The target is a DUF3870 domain-containing protein from Bacillales, possibly a single domain of it: MEELNTVLVTGYSKAPQGTSMYEVYKHAGIVLEVDLISHKIVGVEFTFVAALTKNFFERLLIGYQLDHGLEPLIQRIQSHYFAPSQQAIIVALQSAVQRYWDLLEKQK

The starting binder is a nanobody, numbered sequentially along its chain: QVQLQESGGGLVQAGGSLRLSCAVSGITVSDAVMYWYRQAPGKQRELVAIITTSGRTIYADSAKGRFTISRDNTKNTVYLQMDNLKPEDTAVYYCNALRDGQSYWGQGTQVTVSS

Computed backbone of the complex, before any changes:
């Protein structure tokens, strides 16, 4: 069995009505794969319908170190993603990051 | 209503110490990830320290060895003990709580370190 150095954490919020995300998923969802040693995001998946949007958020988030705080990452999203789902995605991200810190504590 | 109120800032000589407090109401500090950030004039807000729900602490490189984040669950308060202060520590310091996907901020407290 291969030893894993990463974990997956998830976060969810309600998608805004009138978006493709709402029509397909009803929710804004995020999955983060995070390296346990560096706290770096190494993988990300969202409930985006469009592949371009999924790819954009991968480029925006992968490589970010969560131990540098969450506010700079939120500001990056706010500065580069202008869509009705912006706040829903931020809430989903905040939930996933809180879960990451909570999960890490239980492994001590 | 969730409220965070920072206090304890002020003017201090280089090499001195200050303890900042963040009094929290509306949520329990042990259920939240608590942060200290700071913002110097003309600069972006930057992380100083994190204390997690179980009490694990994480520090920015600039804070390691000089600053200590802690909390008192009976007072529902988070602290930042700042020792060996330097002029570059001059900033407004902000308390931030992350709970249930919601982020809450205090209004900040000014710390000024004179040379």
């Amino acid at each position: 069995m291969e030893e894993l150095n990463t974990v997956l954490v998830t976060g969810y919020s309600k998608a805004p009505q009138g978006t493709s995300m709402y029509e397909v998923y009803k929710h804004a969802g995020i999955v983060l794969e995070v390296d346990l040693i560096s706290h770096k995001i190494v993988g990300v998946e969202f409930t985006f319908v469009a592949a371009l949007t999924k790819n954009f958020f991968e480029r925006l988030l992968i490589g970010y170190q969560l131990d540098h705080g969450l506010e700079p990452l939120i500001q990056r999203i706010q500065s580069h993603y202008f869509a009705p789902s912006q706040q829903a995605i931020i809430v989903a991200l905040q939930s996933a990051v809180q879960r990451y810190w909570d999960l890490l504590e239980k492994q001590k | 209503q969730v409220q965070l109120q920072e206090s304890g800032g002020g003017l201090v000589q280089a090499g001195g110490s200050l303890r900042l407090s963040c009094a929290v109401s509306g949520i329990t500090v042990s259920d939240a990830v608590m942060y200290w950030y700071r913002q110097a004039p003309g600069k972006q807000r930057e992380l100083v320290a994190i204390i997690t729900t179980s009490g694990r602490t994480i520090y920015a490189d600039s804070a390691k060895g000089r600053f200590t984040i802690s909390r008192d669950n009976t007072k529902n308060t988070v602290y930042l003990q700042m020792d060996n202060l330097k002029p570059e520590d001059t900033a407004v310091y902000y308390c931030n709580a992350l709970r249930d996907g919601q982020s809450y901020w205090g209004q900040g407290t000014q710390v000024t370190v004179s040379s």

Every structure and binding effect described here is predicted by computation, not measured.

## Mutant 1: G101->I

G101, in the binder's CDR3, hydrogen-bonds through its backbone to target Q94. What happens when it gains a branched, nonpolar side chain?

Prediction: The mutant is far less likely to bind, by the model, and finds no reliable position on the target. Glycine may allow a close approach or a backbone turn that isoleucine cannot. The starting design remains the running best.

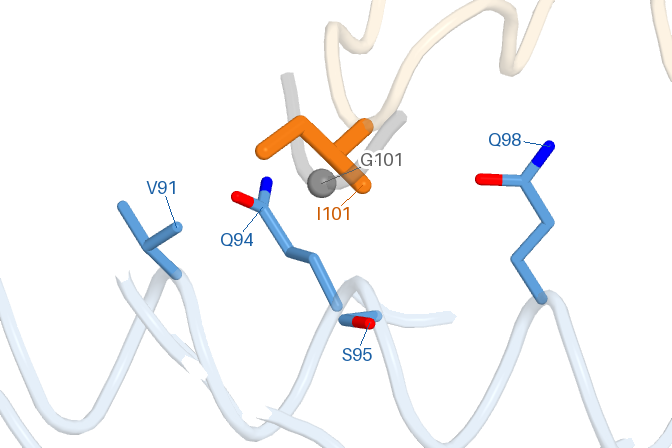
G101->I near target V91, Q94, S95 and Q98, with the old side chain gray, the new one orange and target residues blue. Dashes in these pictures mark polar contacts in a single prediction; the text counts only contacts that most of the models share.

## Mutant 2: L98->S

CDR3 residue L98 rests against target L70 and Q94. How does a small, polar serine fare in its place?

Prediction: The predicted effect is strongly negative, with no dependable docking. Serine probably leaves a gap where leucine supplied nonpolar surface to target L70. Leucine stays.

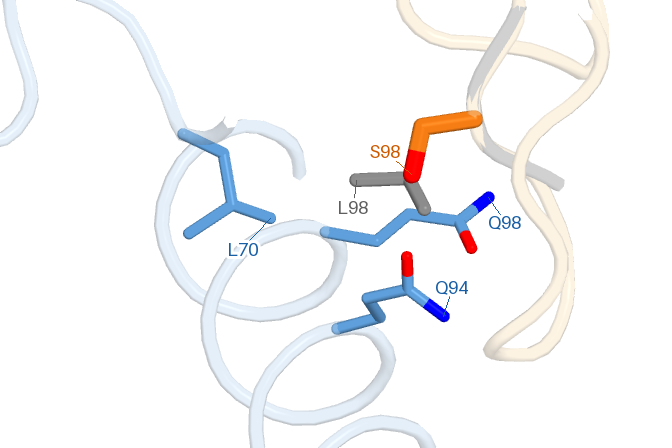
L98->S with target L70, Q94 and Q98.

## Mutant 3: D100->N

D100 in CDR3 makes no consistent contact with the target. Does replacing its acid with a neutral amide matter?

Prediction: Predicted affinity is higher, and this mutant becomes the running best. N100 only grazes target Q87, V91 and Q94, so contacts explain little. Losing a negative charge near a largely uncharged patch may be what helps.

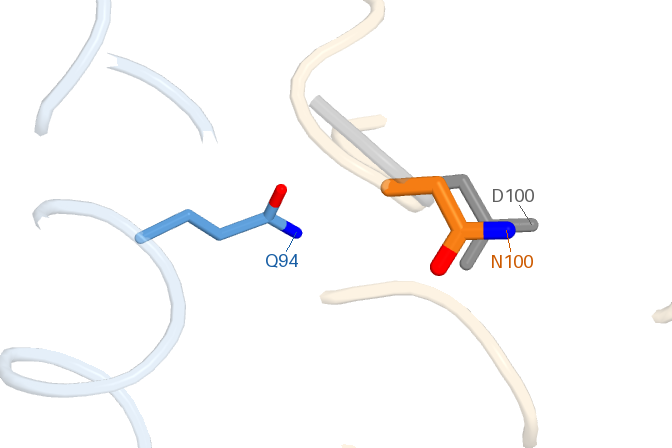
D100->N beside target Q94.

## Mutant 4: N100->S/S103->H

In CDR3, N100 brushes target Q87, V91 and Q94, while S103 hydrogen-bonds to target E71. What follows from shrinking the first and enlarging the second?

Prediction: The model rates binding as much less likely and cannot place the nanobody with confidence. A histidine ring may crowd the interface, but the two swaps cannot be judged separately. Neither is kept.

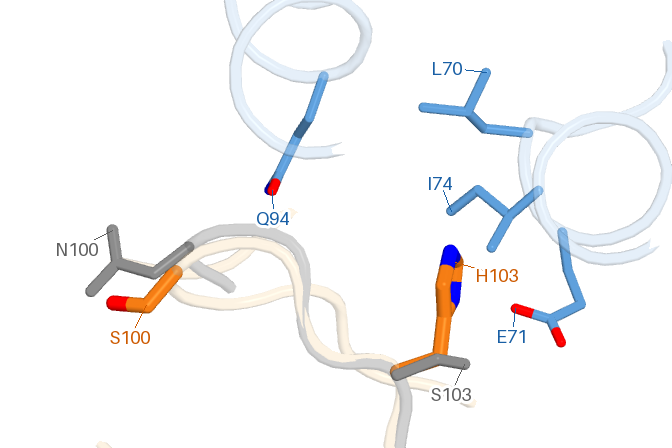
N100->S/S103->H with target L70, E71, I74 and Q94.

## Mutant 5: T53->N

T53 in CDR2 lies in light contact with target Q98. What does an amide do here?

Prediction: Predicted affinity is essentially unchanged. N53 meets Q98 just as lightly, which suggests that this spot accepts either polar side chain. The running best keeps T53.

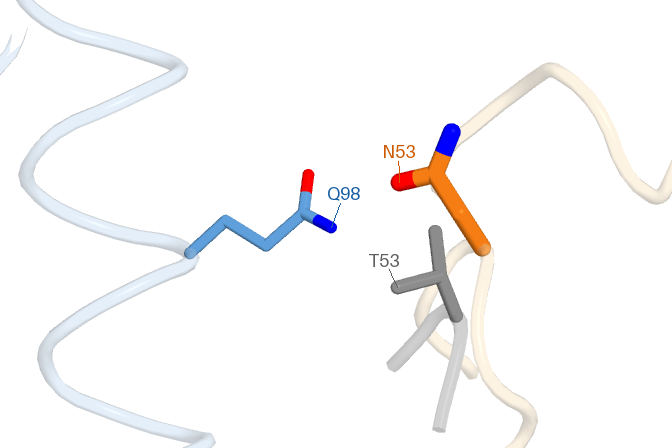
T53->N beside target Q98.

## Mutant 6: N100->D/Q102->E

Binder N100 skims target Q87, V91 and Q94, and its CDR3 neighbor Q102 skims Q87. How does the loop respond when both amides become acids?

Prediction: The effect is predicted to be sharply negative, and no trustworthy complex forms in the model. Undoing the swap of mutant 3 likely costs something, and a second negative charge may add to that cost. Both amides stay.

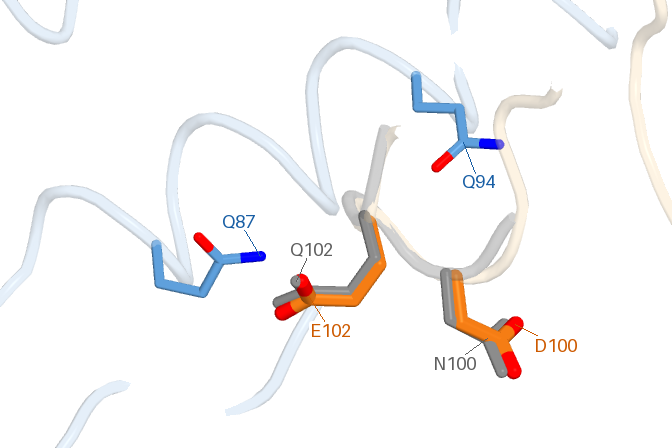
N100->D/Q102->E with target Q87 and Q94.

## Mutant 7: S103->P

Binder S103 hydrogen-bonds to target E71. What if proline, which stiffens the backbone, takes this CDR3 position?

Prediction: Predicted affinity falls steeply, leaving the binding position uncertain. Proline has neither a hydroxyl nor a backbone NH, so lost polar groups or a distorted loop could be responsible. The swap is dropped.

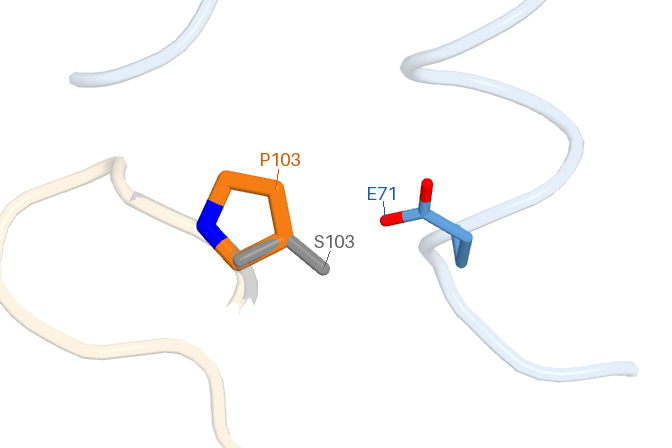
S103->P beside target E71.

## Mutant 8: S103->A

Alanine is serine without the hydroxyl. How much does that one group matter at binder S103, the partner of target E71?

Prediction: The mutant is much less likely to bind, by the model, and has no convincing docked structure. Since alanine adds no bulk, the hydroxyl itself seems valuable, whether for meeting the target or for shaping CDR3. The running best is unchanged.

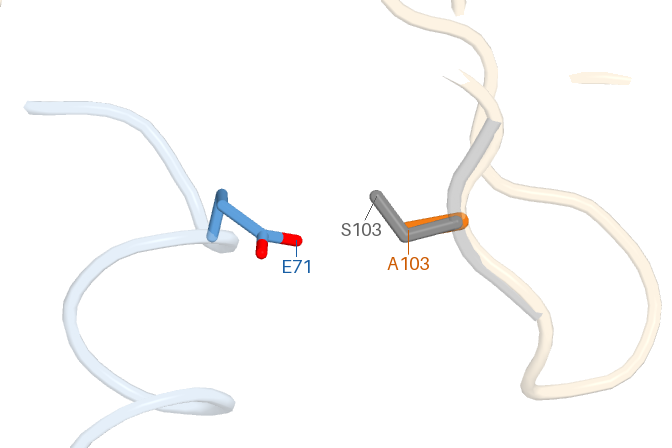
S103->A beside target E71.

## Mutant 9: G101->S

In the running best, the backbone of G101 hydrogen-bonds to target Q87 and Q94. How does a small side chain fare here?

Prediction: The predicted effect is heavily negative, and the model settles on no firm arrangement. Serine fares like isoleucine, suggesting that even a small side chain obstructs the fit or disfavors the turn. Glycine is retained.

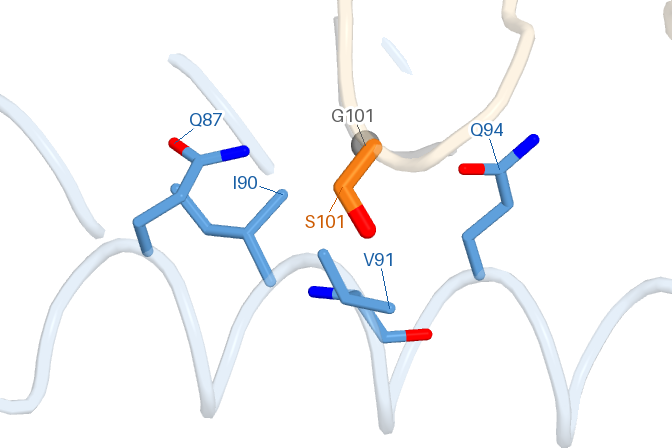
G101->S with target Q87, I90, V91 and Q94.

## Mutant 10: S103->T

Threonine keeps the hydroxyl of binder S103, which hydrogen-bonds to target E71, and adds a methyl group. Which way does that tip things?

Prediction: Binding is more likely, by the model, making this the running best. The nanobody shifts, and T103 lies against target Q94 instead of bonding to E71, so that particular bond appears dispensable.

Binder V33 gains contact with target W101, and binder Y37 with target G69. Binder T53 takes over from S54 in hydrogen-bonding to target D102, while binder L98 loses its contact with target I74 and its backbone bond to Q94. The benefit may come from this whole reseating.

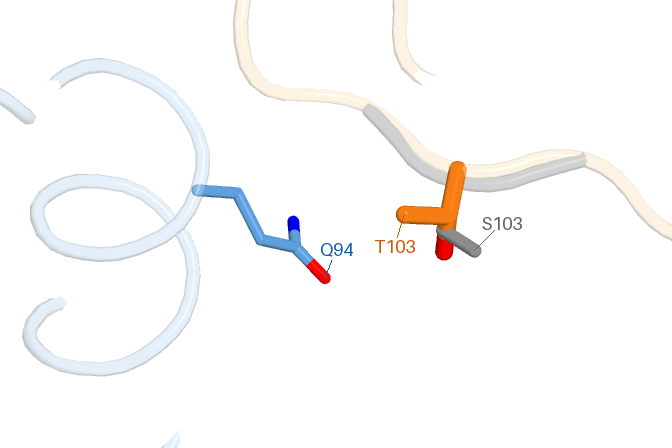
S103->T beside target Q94.

## Mutant 11: V33->P

V33 in CDR1 sits against target Q98 and W101. What does proline, nonpolar and similar in size, do there?

Prediction: Predicted affinity is far lower, with no credible bound position. Proline may bend the backbone out of shape or fail to cover the target's tryptophan as valine does. V33 stays.

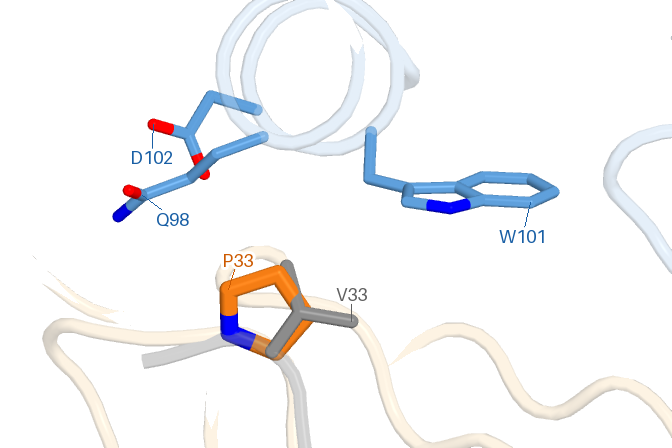
V33->P with target Q98, W101 and D102.

## Mutant 12: T57->I

CDR2 residue T57 has no lasting contact with the target. What comes of making it nonpolar?

Prediction: The predicted effect is about neutral. I57 just reaches target Q107, probably too glancing a contact to count. The swap is not carried forward.

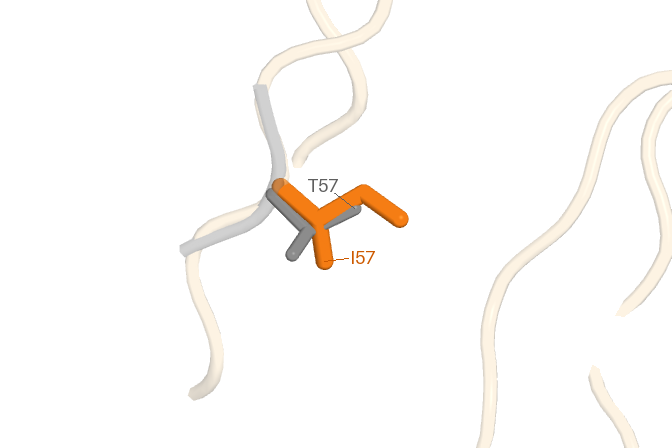
T57->I, with no target residue near enough to be drawn.

## Mutant 13: I58->Y

I58 in CDR2 leans on target D67 and W101. How does a larger, aromatic side chain compare?

Prediction: The mutant is less likely to bind, by the model, so I58 remains. Y58 keeps both contacts and adds target H39. Binder Y35 also meets target G69, binder I50 meets target D67, and binder T103 hydrogen-bonds to target Q94. These additions do not explain the decline, and they show that more contacts need not mean a better prediction.

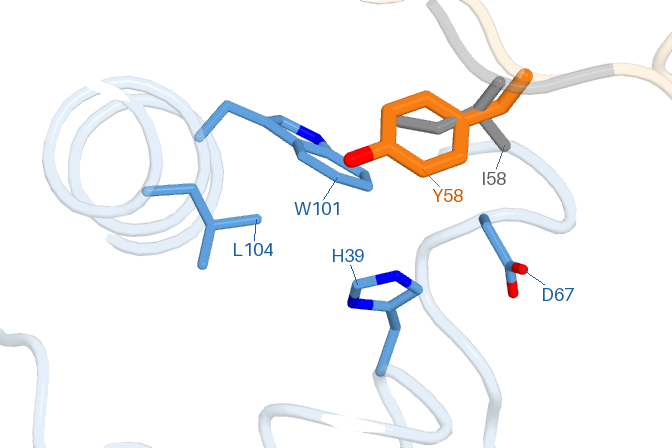
I58->Y with target H39, D67, W101 and L104.

## Mutant 14: L98->I

Binder L98 now nestles among target L70, Q94, V97 and Q98. Does it matter if its isomer takes over?

Prediction: Predicted affinity drops a long way, and the docking becomes unreliable. Isoleucine is comparably nonpolar but branches nearer the backbone. Together with the serine result, this suggests that the site needs leucine's shape as well as its greasiness. L98 is kept.

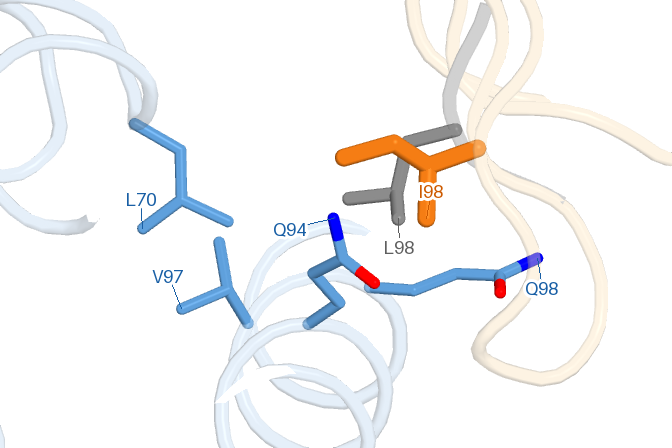
L98->I among target L70, Q94, V97 and Q98.

## Mutant 15: G101->R

The backbone of binder G101 now hydrogen-bonds to target Q94 and Q98. What about arginine, long, flexible and positively charged?

Prediction: The model finds binding far less likely and offers no secure placement. Nonpolar, small polar and charged replacements have all fared alike, which points to a need for glycine's small size or backbone freedom. The swap is set aside.

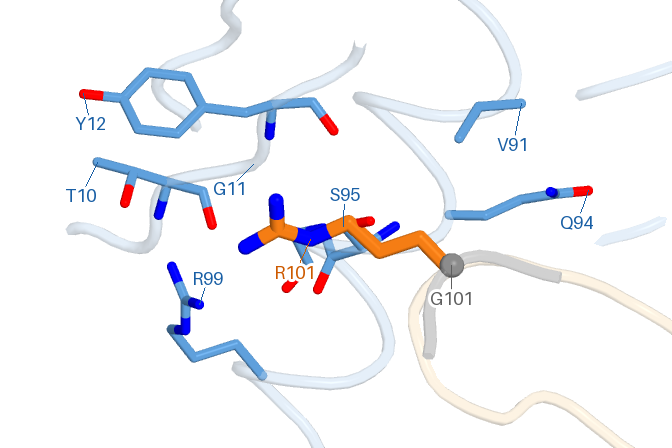
G101->R with target residues including Y12, V91, Q94, S95 and R99.

## Mutant 16: T52->L/R56->H

In CDR2, T52 contacts target W101, and R56 lies along target L104 and Q107. What results from a bigger nonpolar residue at the first and a shorter ring at the second?

Prediction: The pair has a large negative predicted effect, with no well-defined complex. Leucine might crowd W101, or histidine might lack arginine's reach, but this mutant cannot tell the two apart. Both swaps are discarded.

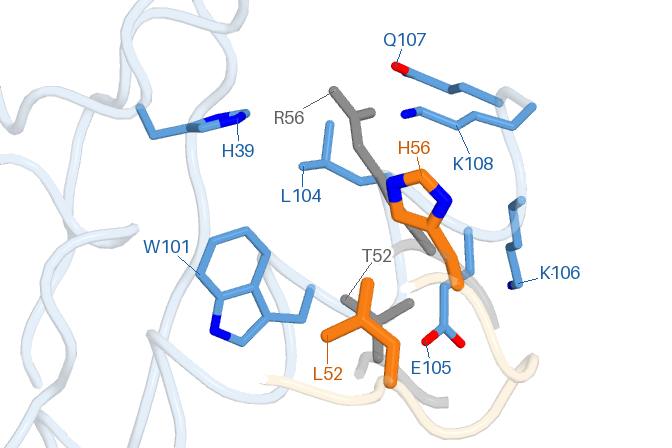
T52->L/R56->H with target residues including W101, L104, Q107 and K108.

## Mutant 17: L98->I/N100->A

Binder L98 touches target L70, Q94, V97 and Q98, and the backbone of binder N100 hydrogen-bonds to target Q98. How does isoleucine at 98 behave alongside alanine at 100?

Prediction: Predicted affinity is much lower, and the nanobody's placement is in doubt. L98->I alone does the same, so it is probably sufficient cause. Alanine does not rescue it, and its own effect is unknown. Neither swap stays.

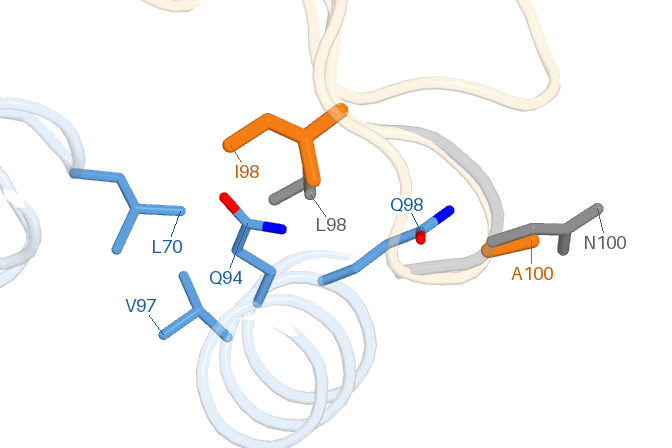
L98->I/N100->A with target L70, Q94, V97 and Q98.

## Mutant 18: T53->S/T57->Q

In CDR2, T53 hydrogen-bonds to target D102, while T57 has no regular partner on the target. What happens when the first loses a methyl group and the second becomes a longer amide?

Prediction: The predicted effect is positive, and both swaps enter the running best. S53 keeps the bond to D102, and Q57 still makes no consistent contact. The contacts do not account for the gain, and neither swap can take the credit alone.

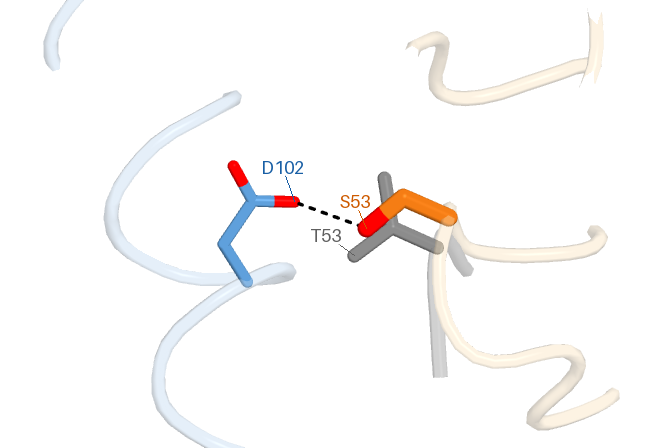
The T53->S swap beside target D102.

## The overall best design

Mutant 18 is the best overall and carries T53->S/T57->Q/D100->N/S103->T. By the model it is far more likely to bind than the starting design, although its interface is predicted with only moderate confidence.

Its sequence is: QVQLQESGGGLVQAGGSLRLSCAVSGITVSDAVMYWYRQAPGKQRELVAIITSSGRQIYADSAKGRFTISRDNTKNTVYLQMDNLKPEDTAVYYCNALRNGQTYWGQGTQVTVSS

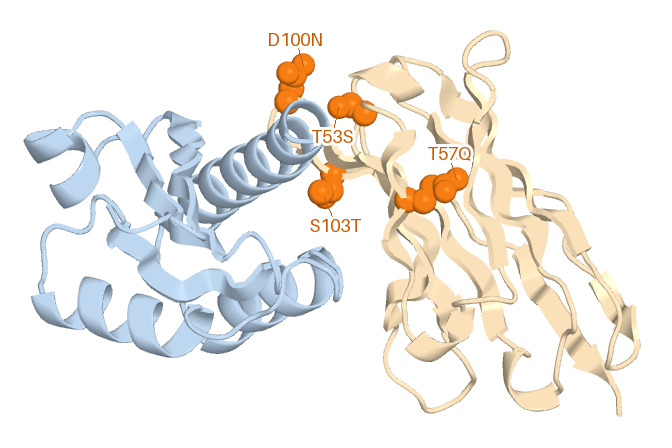
The whole final complex, with the target pale blue, the binder pale orange and the side chains that differ from the start as orange spheres.

## What this target wants from a binder

The predictions favor a closely fitted CDR3 against the target's helical surface. Leucine at binder position 98 fits among target L70, Q94, V97 and Q98. Glycine at 101 and asparagine at 100 offer backbone hydrogen bonds to target Q94 and Q98, respectively. Position 103 prefers a small side chain with a hydroxyl, threonine above serine.

Target W101 is covered by the modestly sized binder residues V33, I50, T52 and I58. Nearby, binder S53 offers a hydroxyl to target D102, and binder R56 lies against target L104. On the framework, binder Y37, L47 and W105 meet the target stretch from H68 to E71, with Y37 hydrogen-bonding to its backbone. These three were never varied, so their importance is inferred from the structure alone.

The predictions disfavor side chains at binder position 101, serine or isoleucine at 98, proline at 33 or 103, alanine at 103, tyrosine at 58, and acids at 100 and 102 together. Positions 53 and 57 appear the most open to change.